Student: The target is a TIGR01244 family phosphatase from Brevundimonas: MHEPKQLDFATFASGQLTPADVPLLQEHGFASLVNHRPEDEEIGQPASEAIRIAAETAGLRYVHLPVSGMPDAVAVQGTAEVLAALQPGEKVLMFCRSGMRSTAAWALARRSQGADPDTLREAAANAGYDLSRLPL

The starting antibody Fv, numbered sequentially along each chain, is: VH: EVQLVQSGAEVKKPGASVKVSCKASGYTFTDYAMHWVRQAPGQGLEWIGGIALANGRAFYRRKFQGRVTMTADTSTSTVYMELSSLRSEDTAVYYCARVNEYSESALAYWGQGTLVTVSS VL: DVQVTQSPSSLSASVGDRVTITCRSSQSDPRLIYDNPFSWYLHKPGKAPQLLIYEASIRASGVPDRFSGSGSGTDFTLTISSLQPEDFATYYCQQQYGLTLTFGQGTKVEIK

Predicted starting complex, target first:
């Protein structure tokens, strides 16, 4: 299992999850799961539907917001909506192949809410994601 | 410990088929894709295709499409690769390889190889 | 199809030498931003290939730190900082593009 990397107080990013990983997320206090990965990028990639079933069975909210290349307005808006829906103390995990596209979508969503670009780049770097080339 | 144990060497005539097995142990068989890679004498490594064990879906390199079939038996944790219409240039060592836990494109665990010789 | 070209095809080196092998792919996957699904392998006759580096720069478990990988996009490099006797082998790079894996043609590292 890819280890979740913290981006901010409530938000984590990771690489691809399996359905078996999802109950572990509930045990670690996650309330929401965002899948930023398009279907069928790699042989053996779990289907979004399989992850969704596991998430809902474990009581997590689930959204599939596929990102191909740079996040588009739909993915950024959907990501922002997930962030806005978190209750105090709730955590969200966002994943794609490596976590990179999820981190980009998070940064653009927070940017649309007024977050400082240098703060976002620093938080991403501390989590292991280099956003230096992402326009913020 | 992850182990991949392949079936033994095969000698075949042109036009025949060969089916190589790869028995997996030491992990949950359906969690990872399995790939097949070959090396002909004096040549480099060549990817043939791969199979997702969770659903049995296979994807093949275009040059092998129509001649290769990859299947799995979950009850024995065994993957099979069958190559038909054999030619002398199919003489090679065939490897099964399982992906890394951290990258689905990296082949971290390899079988010992199966020599397939195609000669008249 | 993606083409992966490896340089040099062969080289001769002595124990202790710094060795650099390069690979260039014809394209990167535009669906991935800043990811590098690119690996390096060591292969000796009679043995199975051994994964050295994945994701361009991450060493596989148990691989000595004299092996390092770098690069992004379409250009990648494997460096062996100080060649050891067990490092004489053929090295392969490998890229994933979509569902397809493609190996470079190999670099044979021979004792001088």
């Amino acid at each position: 299992m890819h280890e979740p990397k913290q981006l901010d107080f409530a938000t984590f990013a990771s690489g691809q999850l399996t359905p078996a990983d999802v109950p572990l997320l509930q045990e670690h206090g996650f309330a929401s799961l965002v899948n930023h990965r398009p279907e069928d990028e790699e042989i053996g990639q779990p289907a979004s539907e399989a992850i969704r079933i596991a998430a809902e069975t474990a009581g997590l909210r689930y959204v599939h917001l596929p990102v191909s290349g740079m996040p588009d307005a739909v993915a950024v808006q959907g990501t922002a909506e997930v962030l806005a829906a978190l209750q105090p103390g709730e955590k969200v995990l966002m994943f794609c192949r490596s976590g990179m596209r999820s981190t980009a979508a998070w940064a653009l969503a927070r940017r649309s809410q007024g977050a400082d670009p240098d703060t976002l780049r620093e938080a991403a770097a501390n989590a292991g994601y280099d956003l230096s080339r992402l326009p913020l | 410990e992850v182990q991949l144990v392949q079936s033994g060497a095969e000698v075949k005539k042109p036009g025949a088929s060969v089916k190589v097995s790869c028995k997996a142990s030491g992990y949950t068989f359906t969690d990872y894709a399995m790939h097949w890679v070959r090396q002909a004498p004096g040549q480099g490594l060549e990817w043939i295709g791969g199979i997702a064990l969770a659903n049995g879906r296979a994807f093949y390199r275009r040059k092998f499409q129509g001649r290769v079939t990859m299947t799995a038996d979950t009850s024995t944790s065994t993957v099979y690769m069958e190559l038909s219409s054999l030619r002398s240039e199919d003489t090679a060592v065939y490897y099964c390889a399982r992906v890394n836990e951290y990258s689905e494109s990296a082949l971290a665990y390899w079988g010992q190889g199966t020599l397939v010789t195609v000669s008249s | 199809d993606v083409q992966v070209t490896q340089s040099p095809s062969s080289l001769s080196a002595s124990v202790g030498d710094r060795v650099t092998i390069t690979c260039r792919s014809s394209q990167s996957d535009p669906r991935l931003i800043y990811d590098n699904p690119f690996s390096w392998y060591l292969h000796k006759p009679g043995k199975a290939p051994q994964l050295l580096i994945y994701e361009a720069s991450i060493r596989a478990s148990g691989v000595p730190d004299r092996f390092s990988g770098s690069g992004s996009g379409t250009d990648f490099t494997l460096t062996i900082s100080s060649l050891q006797p067990e490092d004489f082998a053929t090295y392969y790079c490998q890229q994933q593009y979509g569902l397809t894996l493609t190996f470079g043609q190999g670099t044979k590292v021979e004792i001088k």

All structures and outcomes here are computed predictions, untested by experiment.

What does glycine in place of heavy Ala108 do?

Tutor: It is predicted to be neutral, so the parent sequence stays. Neither residue at this CDR-H3 position keeps steady contact with the target, although light Gln96 loses a hydrogen bond to target Glu42.

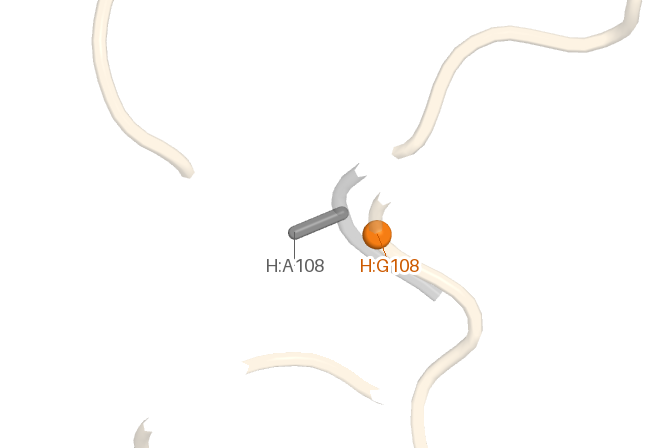
Glycine in place of heavy Ala108, with old in gray, new in orange and no target residue (blue when shown) near enough to draw. In every panel, a dashed line is a polar contact in that particular model; the text follows the consensus of the predictions, so the two can differ.

Student: What about tryptophan in place of heavy Ala52, with glutamine in place of light Ile33?

Tutor: A large predicted loss, with no reliable binding pose. Ile33 in CDR-L1 had rested against target Gly69, Met70, Met100 and Arg101, while Ala52 in CDR-H2 grazed target Ile43 and Gly44. Either polarity on a greasy patch or added bulk could be responsible.

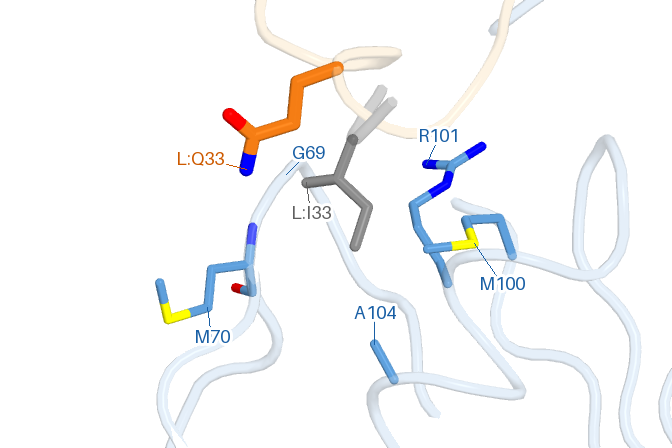
Glutamine in place of light Ile33, near target Met70 and Met100.

Student: And leucine in place of heavy Ala52?

Tutor: That variant is predicted to bind worse. Leucine reaches target Gly44, but hydrogen bonds disappear from light Tyr34 to target Arg133 and from light Gln96 to target Glu42. Bulk here may nudge the interface out of alignment.

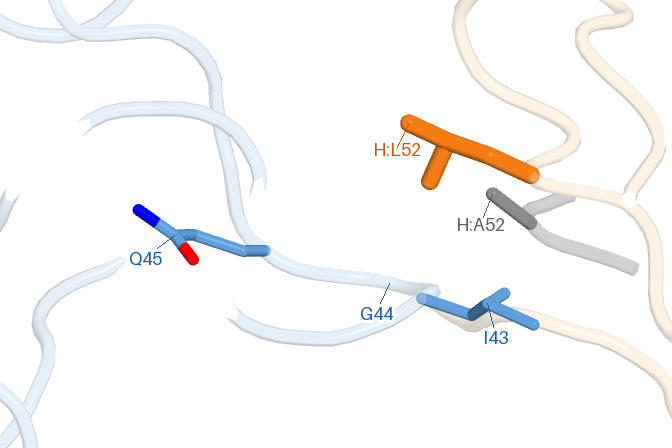
Leucine in place of heavy Ala52, beside target Ile43 and Gly44.

Student: How does serine in place of light Asp35 fare?

Tutor: It is expected to reduce affinity sharply, and the pose becomes uncertain. The CDR-L1 aspartate forms a salt bridge with target Arg97 and a hydrogen bond to target Ser98. Serine lacks both its charge and its reach.

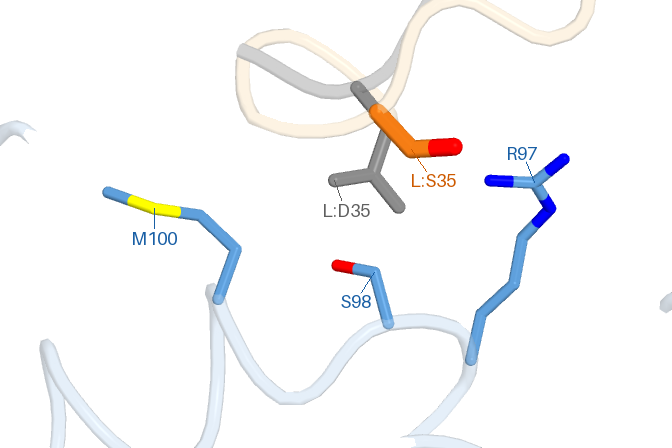
Serine in place of light Asp35, overlaid on the earlier pose near target Arg97 and Ser98.

Student: Tyrosine in place of light Ile33, plus leucine in place of light Phe38?

Tutor: Together they are predicted to be neutral, and neither is kept. Tyrosine still meets target Gly69 and Met70 but gives up Met100 and Arg101. Light position 38 has no lasting target contact either way.

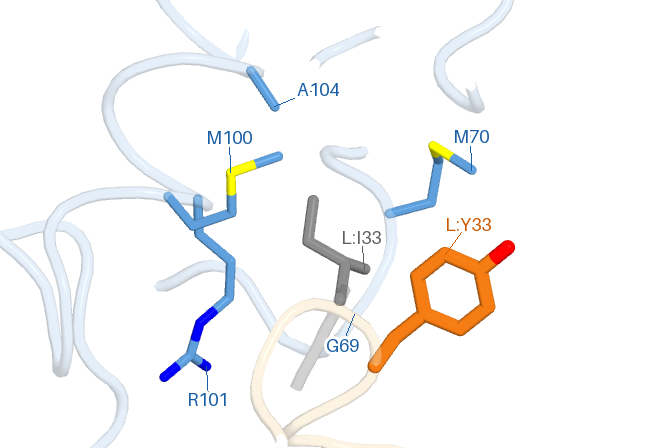
Tyrosine in place of light Ile33, near target Gly69 and Met70.

Student: What about serine in place of heavy Ala106, with phenylalanine in place of light Tyr34?

Tutor: A predicted gain, and both enter the parent sequence. Tyr34 lay against target Met100 and Arg133, hydrogen bonding to the latter's backbone. Phenylalanine nestles among target Met70, Met100, Arg101 and Ala104, a largely nonpolar patch that may suit a ring without a hydroxyl.

Heavy Ser106 makes no steady contact, but neighboring Ser105 gains a hydrogen bond to target Arg97. Light Ile33 also trades contact with target Arg101 for a backbone hydrogen bond to Arg133. The two changes' contributions cannot be separated.

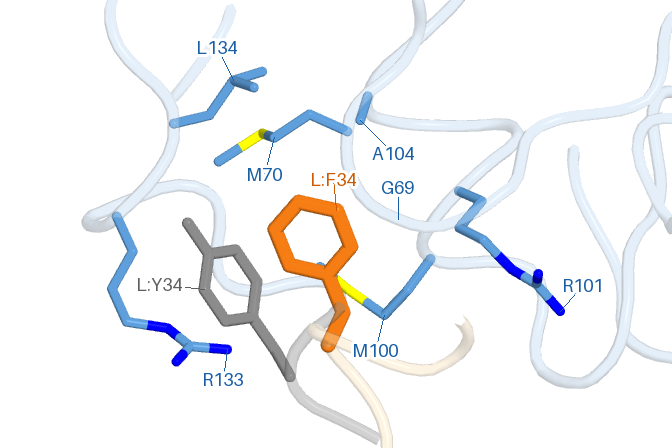
Phenylalanine in place of light Tyr34, among target Met70, Met100, Arg101 and Ala104.

Student: And tyrosine in place of light Ile33 on its own?

Tutor: It is predicted to bind better and is kept. Tyrosine preserves the contact with target Gly69 and the backbone bond to Arg133, and its broader ring adds packing against Met70 and Arg133. Light Phe34 also reaches target Leu134, though heavy His35 leaves target Ile43. The earlier neutral result may reflect the accompanying light Leu38 or the different parent sequence.

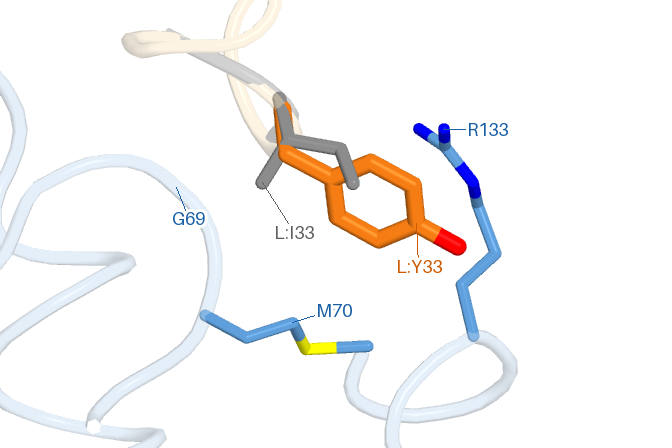
Tyrosine in place of light Ile33, beside target Gly69, Met70 and Arg133.

Student: What does tyrosine in place of light Leu32 do?

Tutor: It is predicted to be deleterious. Tyrosine retains leucine's contact with target Arg97 and adds packing and a hydrogen bond at target Glu41, so the contacts do not explain the loss.

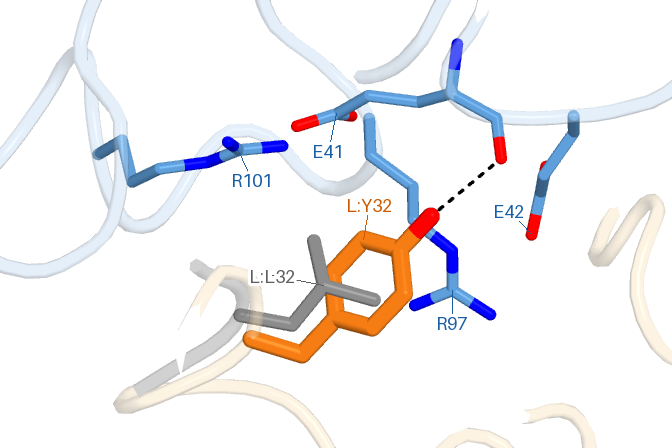
Tyrosine in place of light Leu32, near target Glu41 and Arg97.

Student: Glutamine in place of light Pro37?

Tutor: This variant is predicted to bind far worse. Proline only brushes target Arg97, whereas glutamine lies against it and hydrogen bonds to it. However, light Leu32 loses that arginine, and light Arg31 loses its backbone bonds to target Gly69 and Arg101. Proline's rigidity probably helps shape CDR-L1.

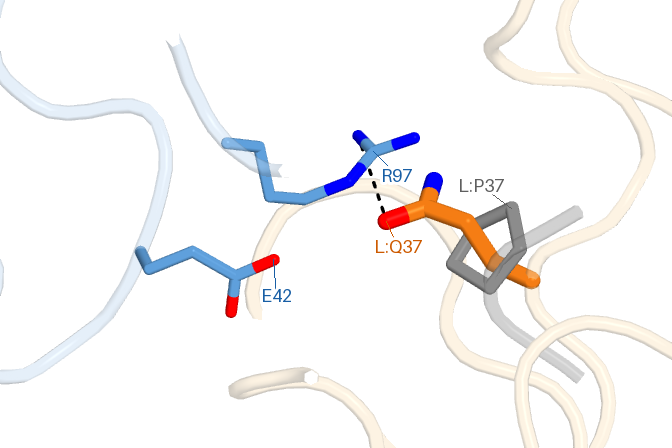
Glutamine in place of light Pro37, near target Glu42 and Arg97.

Student: How about serine in place of light Leu32?

Tutor: The predicted loss is large. Serine abandons target Arg97 and just skims Arg133. Light Arg31 again loses both backbone bonds and now sits near target Arg37, a like charge. Leucine may brace the loop against Arg97.

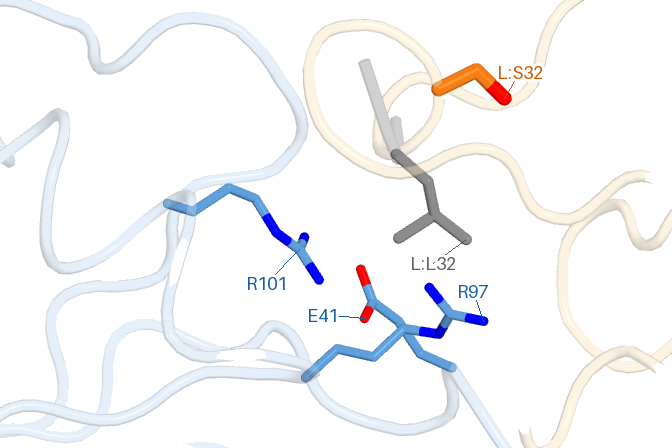
Serine in place of light Leu32, near target Glu41, Arg97 and Arg101.

Student: And histidine in place of light Arg31?

Tutor: It is expected to reduce affinity. The backbone bonds to target Gly69 and Arg101 survive, and histidine adds a hydrogen bond to target Ser68. Heavy Tyr102 loses touch with target His2, but the contacts offer no clear cause.

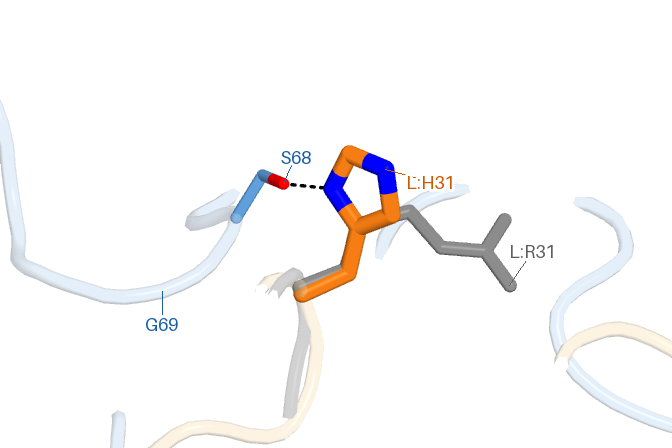
Histidine in place of light Arg31, beside target Ser68 and Gly69.

Student: What happens with methionine in place of light Phe34?

Tutor: A predicted loss. Phenylalanine touches target Met70, Met100, Arg101, Ala104 and Leu134, while methionine reaches only Met100 and Arg133. Light Tyr33 also shifts from target Arg133 toward Met100 and Arg101. A flexible chain seems to fill this patch less well than a flat ring.

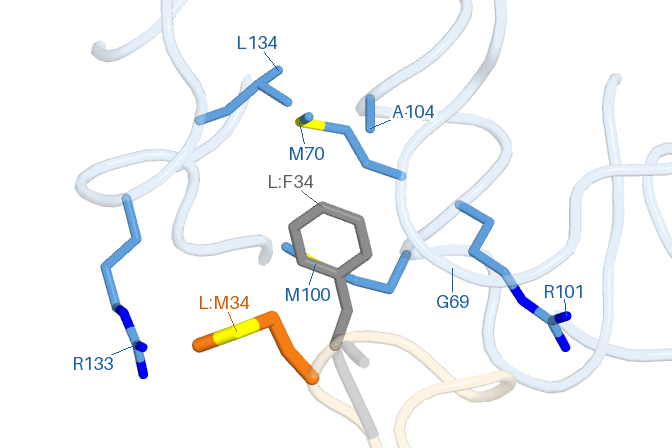
Methionine in place of light Phe34, among target Met70, Met100 and Arg133.

Student: Leucine in place of light Asp35?

Tutor: It is predicted to be strongly deleterious, leaving no dependable pose. Leucine branches like aspartate but can neither pair with target Arg97 nor hydrogen bond to Ser98 through its side chain.

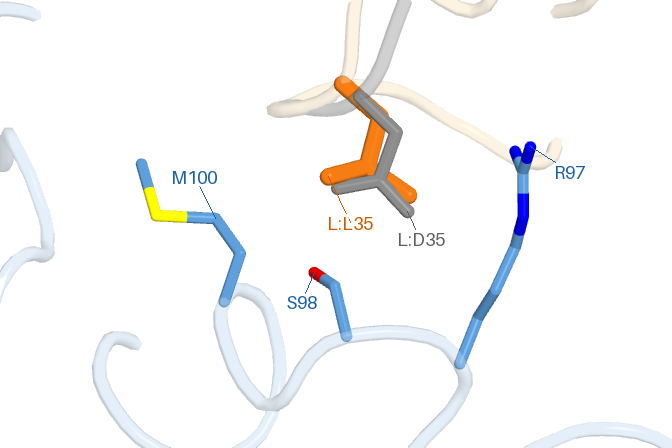
Leucine in place of light Asp35, near target Arg97 and Ser98.

Student: And asparagine in place of light Asp35?

Tutor: This too is predicted to bind far worse, and the antibody cannot be placed reliably. Asparagine keeps the size and polarity, which suggests that the negative charge facing target Arg97 is what matters.

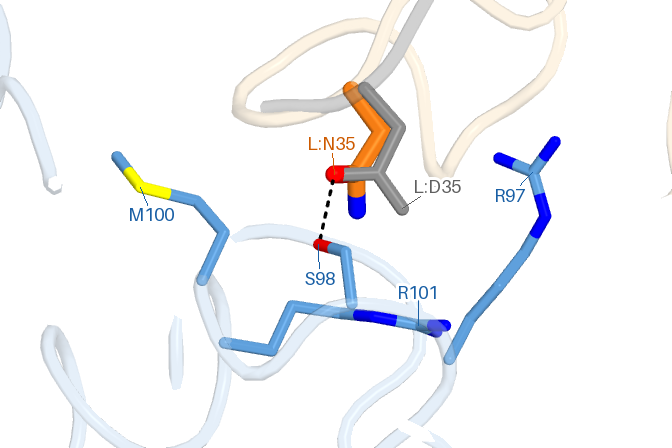
Asparagine in place of light Asp35, near target Arg97, Ser98 and Arg101.

Student: What about tyrosine in place of heavy Ala33, with serine in place of light Asp35?

Tutor: A large predicted loss, again without a settled pose. Ala33 in CDR-H1 had touched target Ile43. Serine alone, which removes the salt bridge to target Arg97, fares similarly, so the tyrosine cannot be judged.

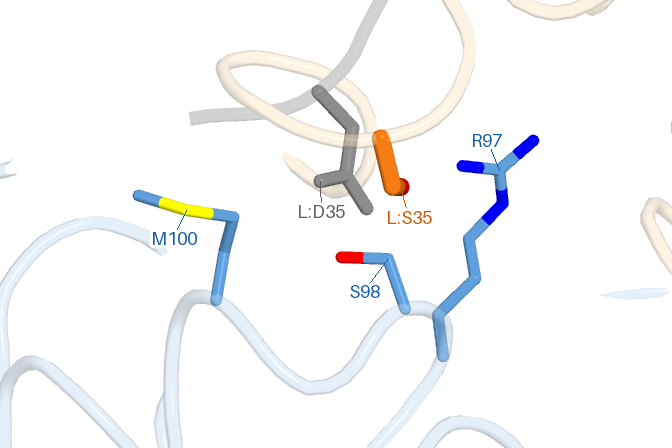
Serine in place of light Asp35, superimposed on the earlier pose beside target Arg97 and Ser98.

Student: How does tyrosine in place of light Gln96 fare?

Tutor: It is predicted to bind worse. This CDR-L3 glutamine hydrogen bonds to target Glu42 and the backbone of Glu41. Tyrosine still leans on Glu42 but bonds to the Ile43 backbone instead, and light Phe34 loses target Leu134. The slimmer amide may fit this acidic loop better.

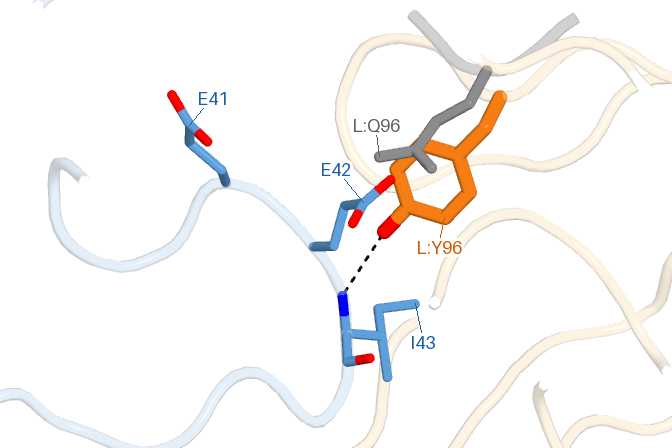
Tyrosine in place of light Gln96, beside target Glu41, Glu42 and Ile43.

Student: And glycine in place of heavy Glu104?

Tutor: It is expected to enhance affinity and joins the parent sequence. The CDR-H3 glutamate formed a salt bridge with target Arg37 but pressed against the negatively charged Glu42, which glycine scarcely meets. Heavy Ser103 gains a hydrogen bond to target Arg97 and heavy His35 regains target Ile43, although light Gln96 stops packing against Glu42. Less repulsion, or a freer backbone, may outweigh the lost bridge.

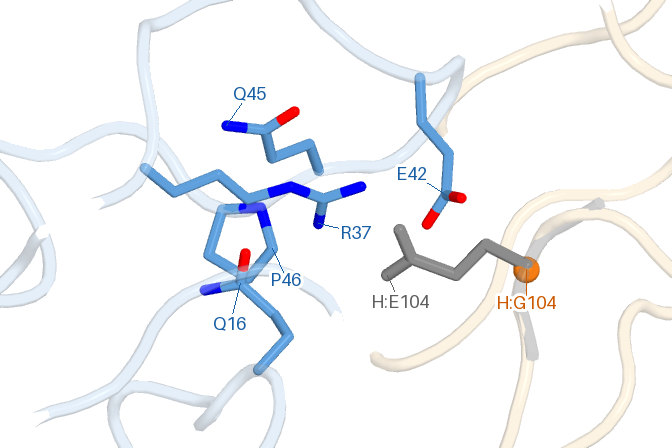
Glycine in place of heavy Glu104, near target Arg37 and Glu42.

Student: Which design comes out best overall?

Tutor: The one with heavy Gly104 and Ser106 and light Tyr33 and Phe34. Its interface is confidently modelled, and it is predicted to bind far better than the start: VH: EVQLVQSGAEVKKPGASVKVSCKASGYTFTDYAMHWVRQAPGQGLEWIGGIALANGRAFYRRKFQGRVTMTADTSTSTVYMELSSLRSEDTAVYYCARVNEYSGSSLAYWGQGTLVTVSS VL: DVQVTQSPSSLSASVGDRVTITCRSSQSDPRLYFDNPFSWYLHKPGKAPQLLIYEASIRASGVPDRFSGSGSGTDFTLTISSLQPEDFATYYCQQQYGLTLTFGQGTKVEIK

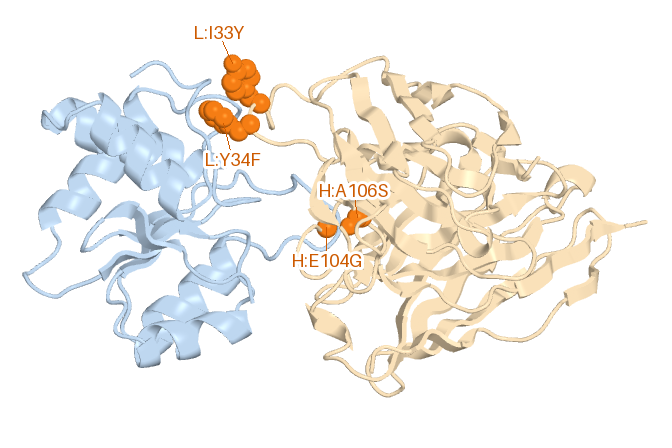
The final complex, with the target pale blue, the binder pale orange and changed side chains as orange spheres.

Student: What does this target want from a binder?

Tutor: The predictions favor an interface built around CDR-L1. Light Asp35 supplies a negative charge for target Arg97, supported by light Leu32 and Glu55 and heavy Ser103 and Ser105. Aromatic rings at light 33 and 34 cover the target patch around Met70, Met100 and Arg133, with tyrosine favored at 33 and phenylalanine at 34. Light Arg31 and Pro37 are best retained.

At the target's acidic loop, they favor light Gln96 beside Glu41, and glycine over glutamate at heavy 104. Heavy Arg57 pairs with target Asp40, while heavy Ala33, His35 and Phe59 and light Leu99 surround target Ile43, though no variant tests these five individually.

The predictions argue against neutralizing light Asp35, putting serine or tyrosine at light 32, or enlarging heavy Ala52. Extra local contacts are a poor guide, especially when existing hydrogen bonds are lost elsewhere.